# A nanobody against a FeoA-like domain, mutation by mutation

A glycine lies in one strand of this target, near helices that carry several leucines. With no side chain, it is the least cluttered residue in a neighborhood that also holds acidic and basic groups. What should a binder bring to such a surface?

The target is a ferrous iron transporter FeoA-like domain-containing protein from unclassified Acidobacteriota, and the binder is a nanobody. All structures and effects on binding described here are computed, and none is measured.

Target sequence: MEPQPDENRQGSEAGIRLVQLGRGDRGRMAAAELERDECQLLHALGLTDRCLLKVCKQGDPCIVQVRATRIGISQRLAERILVVPAESE

Starting nanobody: QVQLVESGGGSVQAGGSLRLSCAASGSISSIKVLGWFRQAPGKEREGVAALYIEVGVPYYANSVKGRFTVSLDNAKNTVYLQMNSLKPEDTALYYCAAQREIIVFGGYPEYIDYWGQGTQVTVSA

Backbone model:
Amino acid sequence: MEPQPDENRQGSEAGIRLVQLGRGDRGRMAAAELERDECQLLHALGLTDRCLLKVCKQGDPCIVQVRATRIGISQRLAERILVVPAESE
Amino acid sequence: QVQLVESGGGSVQAGGSLRLSCAASGSISSIKVLGWFRQAPGKEREGVAALYIEVGVPYYANSVKGRFTVSLDNAKNTVYLQMNSLKPEDTALYYCAAQREIIVFGGYPEYIDYWGQGTQVTVSA
């Protein structure tokens, strides 16, 4: 029942899972394998397509920074979010 | 330390309205999210509405969207929940909740830093 690492990149040709970024790493939102309600919540919080985020803390919750705001994402949701590693800002 | 004091609960017939209030005091400058959870008999505590203070963004659970409105009076440090078109399934103990970090909502009460005492809302058919 475990996802395979190579197949976890299938949602975007350049994407990796949010949980795979290290502390301090930056990434751009690519895709999310989430229910519609969960995506709407993230979108309302400013986690929109291609938004730049920085990982402040991995774990449960995974804490990311989006612009001037810190957002905690439960581990369960973070495992389903794909990001493209990116430069700062 | 933050204290949250709720008021405004009560009994109402279906279709009616109530307004809940939650006054925050103490070290409130550190609070990033103020919101509301509810717990119906035999169910787990669930998120209802939240206001993300620094960005001014509200969030609503799908079951209450269009019927409930969350707002903040900064001068009084008081968050409100206006509940319109109430249904019997809205019957629950409603809790004010505060977070020092923005954490994705969705039924994770362990992320809440401060809770109010709860105020009962009862909606009769």
């Amino acid at each position: 029942m475990e996802p395979q690492p190579d197949e976890n990149r299938q949602g975007s040709e350049a994407g990796i899972r949010l949980v795979q970024l290290g502390r301090g790493d930056r990434g751009r939102m690519a895709a999310a394998e989430l229910e519609r309600d969960e995506c709407q919540l993230l979108h309302a919080l400013g986690l929109t397509d291609r938004c730049l985020l920085k990982v402040c803390k991995q774990g449960d919750p995974c804490i990311v920074q989006v612009r001037a705001t810190r957002i905690g994402i439960s581990q369960r949701l973070a495992e389903r979010i794909l990001v493209v590693p990116a430069e700062s800002e | 330390q933050v204290q949250l004091v709720e008021s405004g609960g009560g009994s109402v017939q279906a279709g009616g309205s109530l307004r809940l209030s939650c006054a925050a005091s103490g070290s409130i400058s550190s609070i990033k999210v103020l919101g509301w959870f509810r717990q119906a008999p035999g169910k787990e505590r669930e998120g209802v509405a939240a206001l993300y203070i620094e960005v001014g963004v509200p969030y609503y659970a799908n079951s209450v969207k269009g019927r409930f409105t969350v707002s903040l009076d900064n001068a009084k440090n008081t968050v409100y929940l206006q509940m319109n078109s109430l249904k019997p399934e809205d019957t629950a103990l409603y809790y004010c909740a505060a977070q020092r970090e923005i954490i994705v909502f969705g039924g994770y009460p362990e992320y809440i830093d401060y809770w109010g005492q709860g105020t009962q809302v009862t909606v009769s058919a």

Numbering runs sequentially along each chain, with no antibody scheme. Mutations are always in the binder. Each trial is made on the current lead, at first the starting design, and its mutations are carried forward only if it replaces that lead.

## I103→G and Y108→I

The starting design has no reliable placement on the target, so neither of these CDR3 residues has a known partner. What comes of removing one side chain and making the other aliphatic?

The predicted effect is negative. The variant also lacks a reliable placement, leaving no contacts to explain the drop.

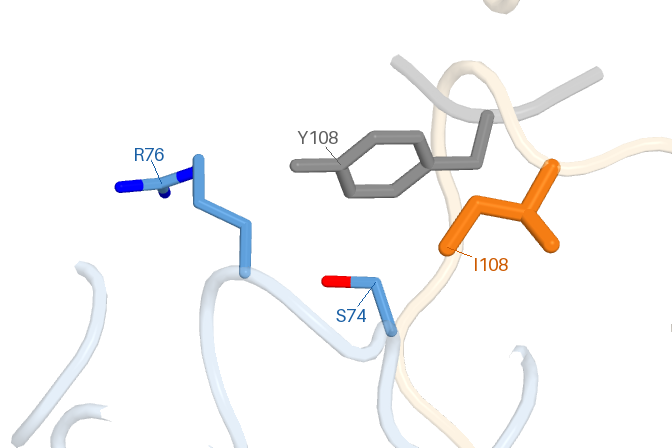
Y108→I near target S74 and R76, with the old side chain in gray, the new one in orange and the target's residues in blue. Here and below, any dashes link polar atoms that lie close in one sampled model; the discussion ignores those that don't recur across predictions.

## F105→D

F105, also in CDR3, likewise has no assigned contacts. What happens when its aromatic ring gives way to a small acid?

The calculation strongly favors the mutation, and this variant becomes the current lead. A well-defined complex appears, with D105 lying against target S74 and hydrogen bonding to it. Next door, binder V104 pairs its backbone with target G72 and S74, and binder I102 with G72. The aspartate probably supplies a polar partner that helps CDR3 settle along the target's strand.

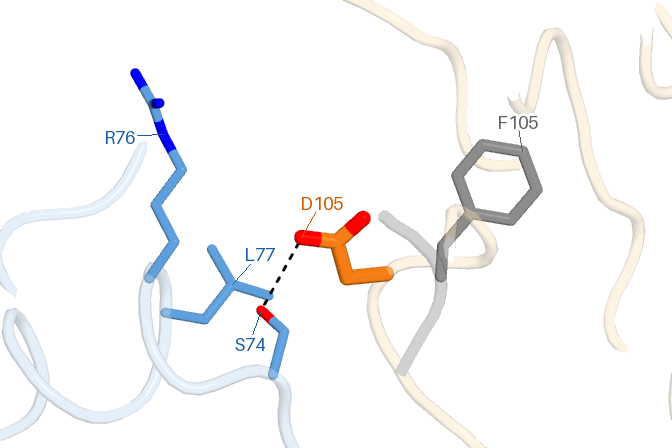
F105→D near target S74, R76 and L77, with the old binder laid onto the new pose.

## Y108→Q

Y108 makes no lasting contact with the target in the current lead. Does it matter if glutamine takes its place?

The mutation is predicted to be neutral, so the lead stands. Q108 finds no steady partner either, while binder D105 now touches target L77 and comes near the like charge of E38. The ring seems dispensable in this design.

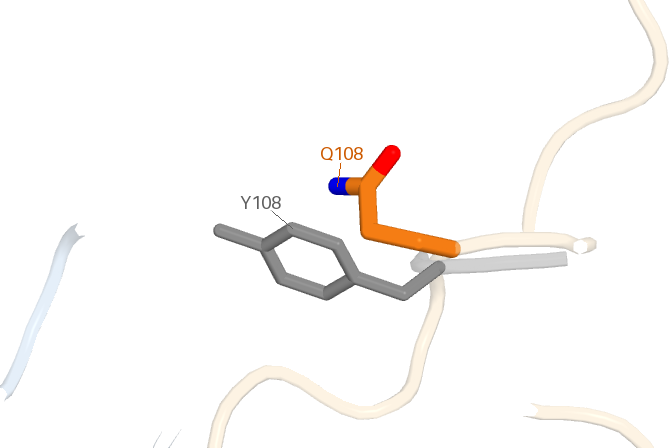
Y108→Q, with the old binder laid onto the new pose and no target residue close enough to draw.

## Y52→P

Y52, in CDR2, rests on L41 and L45 of a target helix. How does proline fare there?

It scores below the current lead. P52 only grazes L41 and does not reach L45. Binder Y59 gains a hydrogen bond to target R76, and D105 a contact with L77, without making up the difference. Lost cover over the leucines is a likely cause, though proline may also strain the backbone.

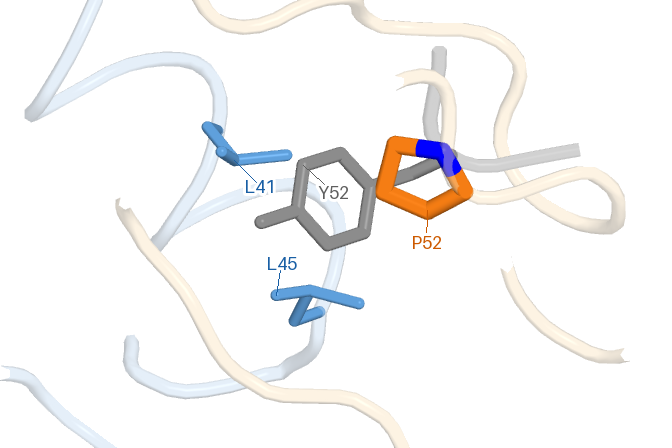
Y52→P beside target L41 and L45.

## Y59→W and V104→R

Y59 of CDR2 touches target L41. V104, besides its backbone pairing, nestles against target L41, L42 and L77. What follows from a larger ring at the first position and a long cation at the second?

The pair is predicted to be highly deleterious, and the model can no longer place the binder with confidence. A charge among three leucines is a plausible cause, but the tryptophan may contribute.

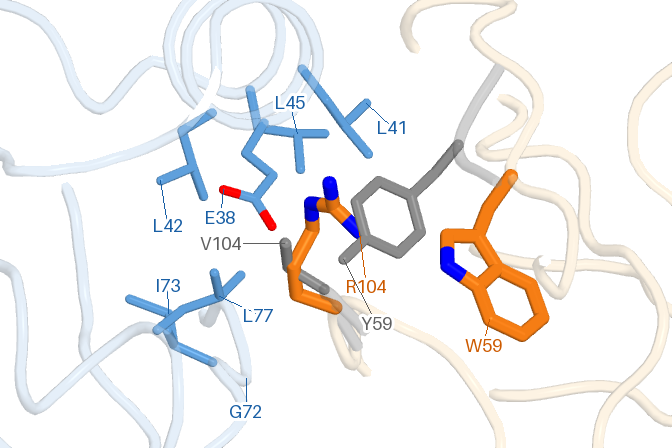
V104→R and Y59→W, with target E38, L41, L42, L45, G72 and L77 among the residues drawn.

## Y52→T and Y111→R

Y52 covers target L41 and L45, while Y111 of CDR3 leans on target P61. What if threonine and arginine replace these tyrosines?

The predicted effect is strongly negative, and no dependable complex remains. Each mutation removes a ring from a nonpolar contact. Threonine may be too short for the leucines, as proline seems to be, but this trial cannot divide the blame.

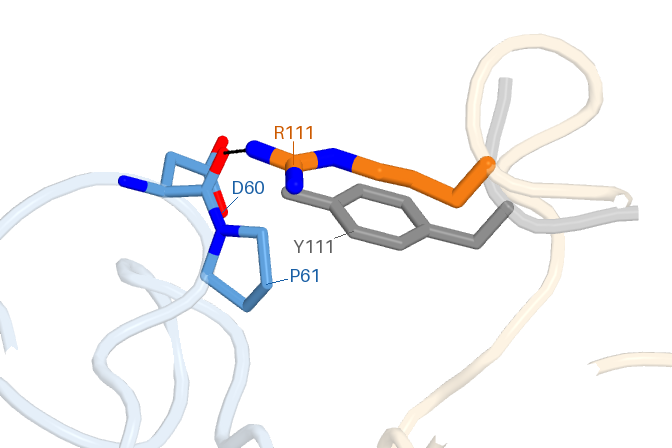
Y111→R near target D60 and P61.

## V104→R and Y108→K

V104 sits among the target's leucines, and Y108 has no steady partner. How does the design respond to a positive charge at each?

It scores far below the current lead and loses its defined placement. Both trials containing R104 end this way, which points toward the cost of burying arginine, although neither tests it alone.

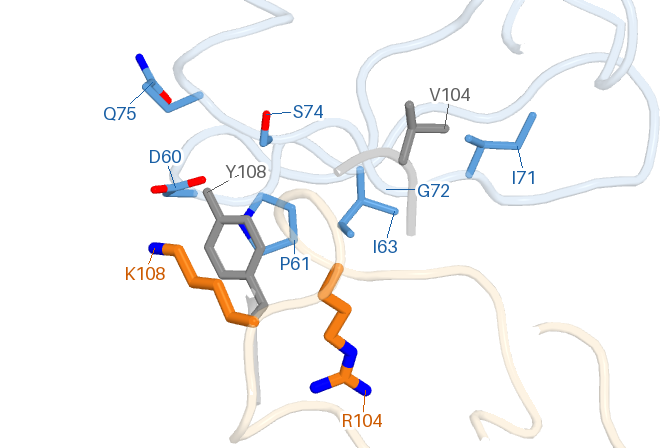
V104→R and Y108→K, with the variant laid onto the earlier design's pose and target D60, P61, G72 and S74 among the residues drawn.

## I103→V

I103 lies against target P61 and G72. What is one carbon of its side chain worth?

The mutation is predicted to be neutral and is not kept. V103 touches the same residues, suggesting that a compact, branched, nonpolar side chain is enough here.

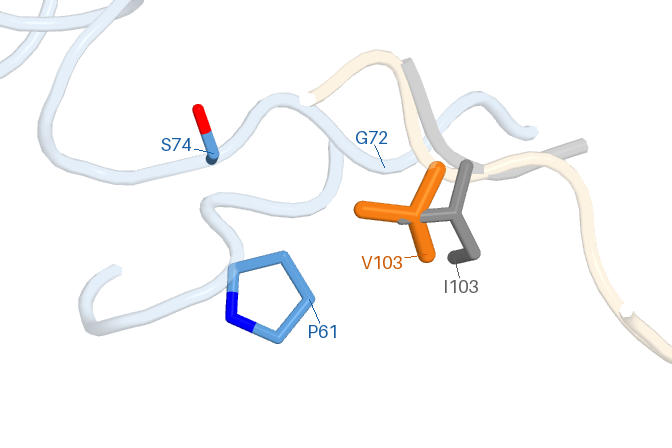
I103→V beside target P61, G72 and S74.

## I102→F

I102 contacts target L45 and I71, and its backbone bonds to G72. How does an aromatic ring compare?

The calculation disfavors it. F102 keeps all these contacts and also reaches target T69, while binder D105 picks up L77. The contacts do not explain the loss; perhaps the rigid ring fits less comfortably. Touching more of the target does not guarantee better predicted binding.

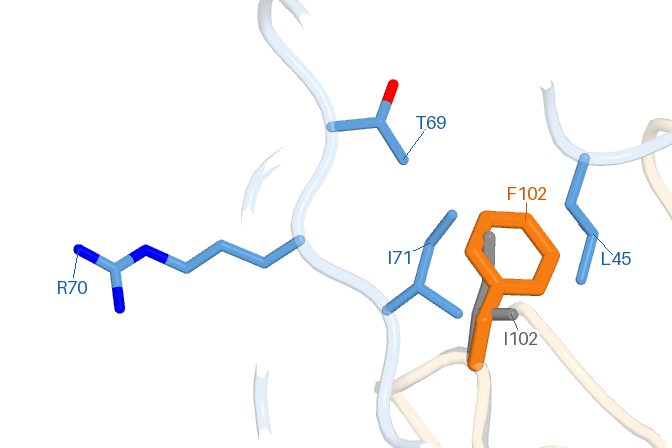
I102→F near target L45, T69, R70 and I71.

## P109→A

P109 has no steady target contact, but a proline can shape a loop without touching anything. What does alanine do to CDR3?

The variant scores level with the current lead, which stays. A109 makes no steady contact either, and the proline's rigidity appears unnecessary.

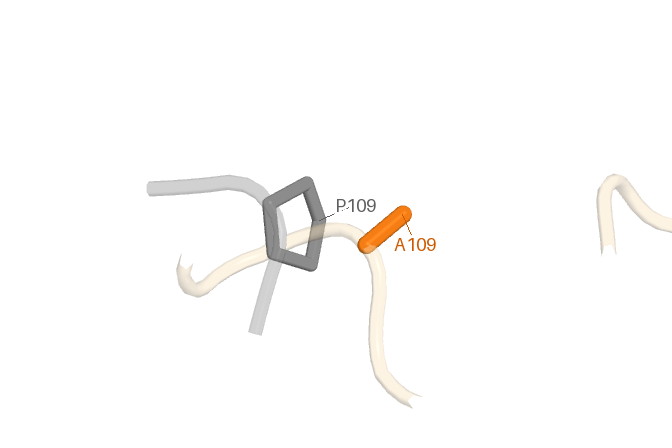
P109→A, with no target residue close enough to draw.

## Y108→E

Y108 still has no regular partner on the target. What does a negative charge do here?

The predicted effect is negligible, and the lead is unchanged. E108 forms a salt bridge with target R76, while binder Y52 loses touch with L45. The two may offset each other, or the bridge may be worth little because both charges are already well served by water.

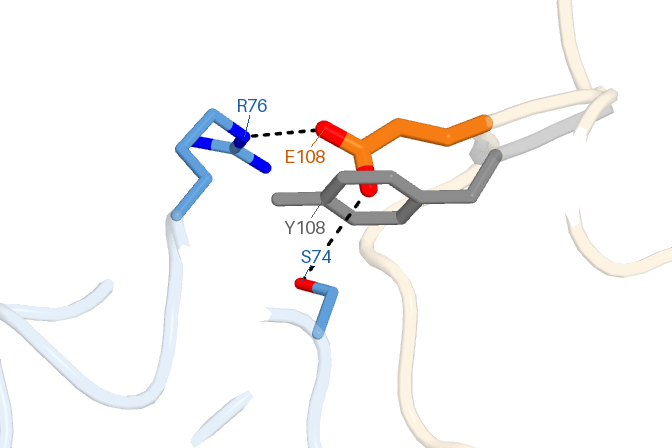
Y108→E near target S74 and R76, with the old binder laid onto the new pose.

## I103→D

Consider again I103, over target P61 and G72. How does aspartate compare with isoleucine?

It is strongly disfavored by the calculation, and the binder's position becomes uncertain. This mutation comes alone, so the loss belongs to it. Given that valine is tolerated, the likely problem is a carboxylate pressed against a surface that cannot replace its water.

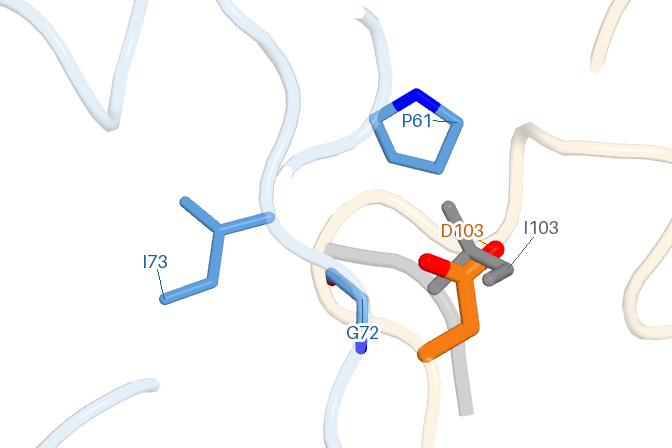
I103→D beside target P61, G72 and I73.

## V55→R and V57→R

In CDR2, V55 has no consistent contact and V57 touches target A44. What happens with arginine at both?

The variant scores far below the current lead, with no trustworthy placement. Long, charged side chains probably suit this largely nonpolar helix face poorly, though either mutation could be responsible.

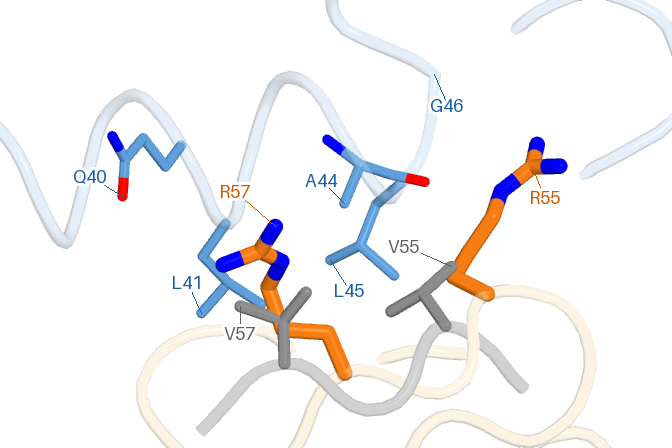
V55→R and V57→R near target Q40, L41, A44, L45 and G46.

## I103→Q and D105→Q

I103 covers target P61 and G72, and D105 hydrogen bonds to S74. Can an uncharged, polar glutamine do each job?

The pair is predicted to be severely deleterious, and the model finds no settled complex. A nonpolar contact and the acid that first brought a defined pose are removed together, so either could account for it.

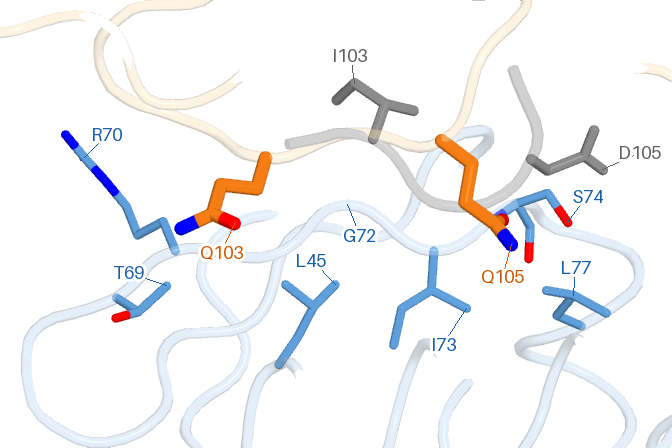
D105→Q and I103→Q, with target G72, I73, S74 and L77 among the residues drawn.

## V57→I

V57 touches A44 on the target helix. What difference does one more carbon make?

The predicted effect is positive, and the variant takes over as the current lead. I57 rests on target L41 instead of A44. Binder D105 gains contact with target L77, and Y52 loses its contact with L45. The extra reach probably improves the fit against L41 while keeping the contact nonpolar.

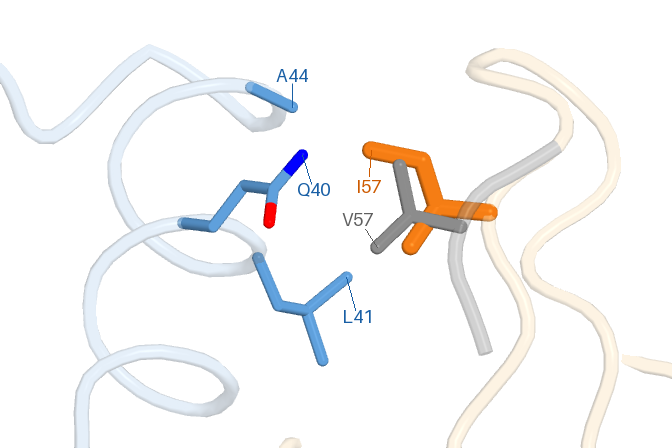
V57→I near target Q40, L41 and A44.

## G56→S and D105→V

G56 of CDR2 has no steady partner. In the current lead, D105 hydrogen bonds to target S74, lies against S74 and L77, and forms a salt bridge with R76. What do serine and valine bring?

The calculation disfavors them by a wide margin. S56 has no steady contact, and the binder shifts. V105 now touches target L41 and pairs its backbone with G72, binder I103 pairs with target R70 and G72, and I102 loses its bond to G72. Binder V55 and I102 both leave target L45.

CDR3 has apparently slid along the strand. This suggests that D105 helps set its alignment, although the serine's role is not isolated.

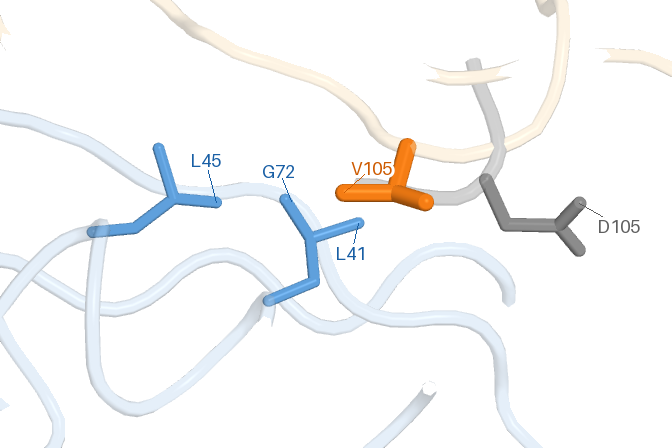
D105→V near target L41, L45 and G72, with the old binder laid onto the new pose.

## G56→N and I112→V

Neither G56 in CDR2 nor I112 in CDR3 is in steady contact with the target. What is the effect of asparagine and valine there?

The pair is predicted to be beneficial, and both mutations join the current lead. The new residues make no steady contacts themselves. Elsewhere, binder Y59 gains a hydrogen bond to target R76 and Y108 settles on P61, while D105 lies less closely against S74 and nearer the like charge of E38. A small adjustment of the loops may explain the gain, but neither mutation can claim it alone.

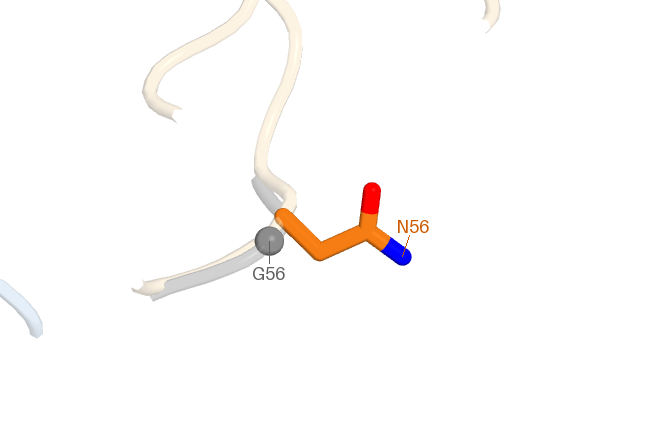
G56→N, with no target residue close enough to draw.

## I57→W and V104→E

I57 touches target L41. V104 contacts L41, L42 and L77 and pairs its backbone with G72 and S74. How do a bulky ring and an acid fare?

The predicted effect is strongly negative. W57 spreads over target Q40, L41 and A44. E104 hydrogen bonds to S74 and keeps L42, L77 and the backbone bond to G72, but loses L41. Binder Y52 regains target L45, while V55 loses it and Y59 parts from E38. Burying a charge among leucines is a likely cost, as with arginine, though crowding by the tryptophan may matter too.

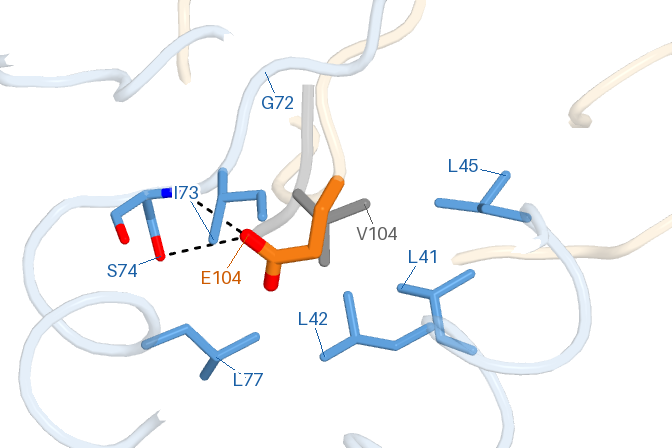
V104→E, with target L41, L42, G72, S74 and L77 among the residues drawn.

## The resulting design

The best design overall carries F105→D, V57→I, G56→N and I112→V. It scores far above the start, and its interface is predicted with confidence.

Final nanobody: QVQLVESGGGSVQAGGSLRLSCAASGSISSIKVLGWFRQAPGKEREGVAALYIEVNIPYYANSVKGRFTVSLDNAKNTVYLQMNSLKPEDTALYYCAAQREIIVDGGYPEYVDYWGQGTQVTVSA

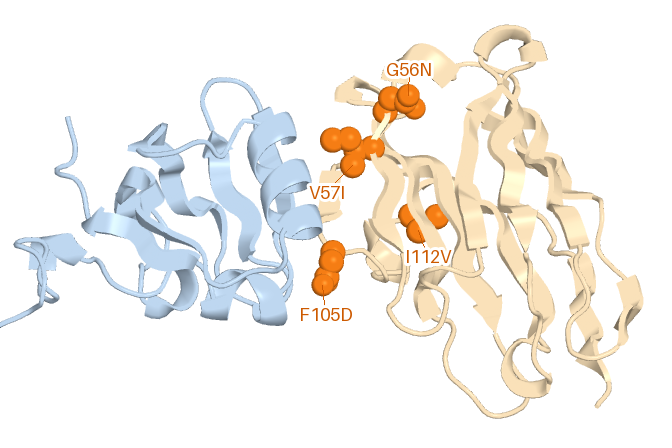
The whole final complex, with the target in pale blue, the binder in pale orange and the side chains that differ from the start as orange spheres.

## What this target wants from a binder

The predictions favor a CDR3 that pairs its backbone with target G72 and S74 and offers aliphatic side chains along the way: isoleucine at binder position 102 against target L45, isoleucine or valine at 103 over P61, and valine at 104 among L41, L42 and L77. At 105 they favor aspartate, which engages target S74 and R76 and gives the one large gain.

They also favor nonpolar cover from CDR2 on the target helix, with binder Y52 and I57 on L41 and V55 on A44 and L45. Around the rim, binder Y59 hydrogen bonds to target E38 and R76, framework K65 forms a salt bridge with D37, and Y111 rests on P61. Binder Y108 ends up against target D60, P61 and S74, though earlier designs tolerate glutamine or glutamate there, as they do alanine at 109.

The clearest things to avoid are aspartate at 103, phenylalanine at 102 or 105, and proline at 52. Paired mutations also warn, less directly, against charge at 104, arginines on the helix-facing side of CDR2, and giving up D105. The calculation favors nonpolar side chains of fitting size on this target's leucines, with charge kept at the edge of the patch.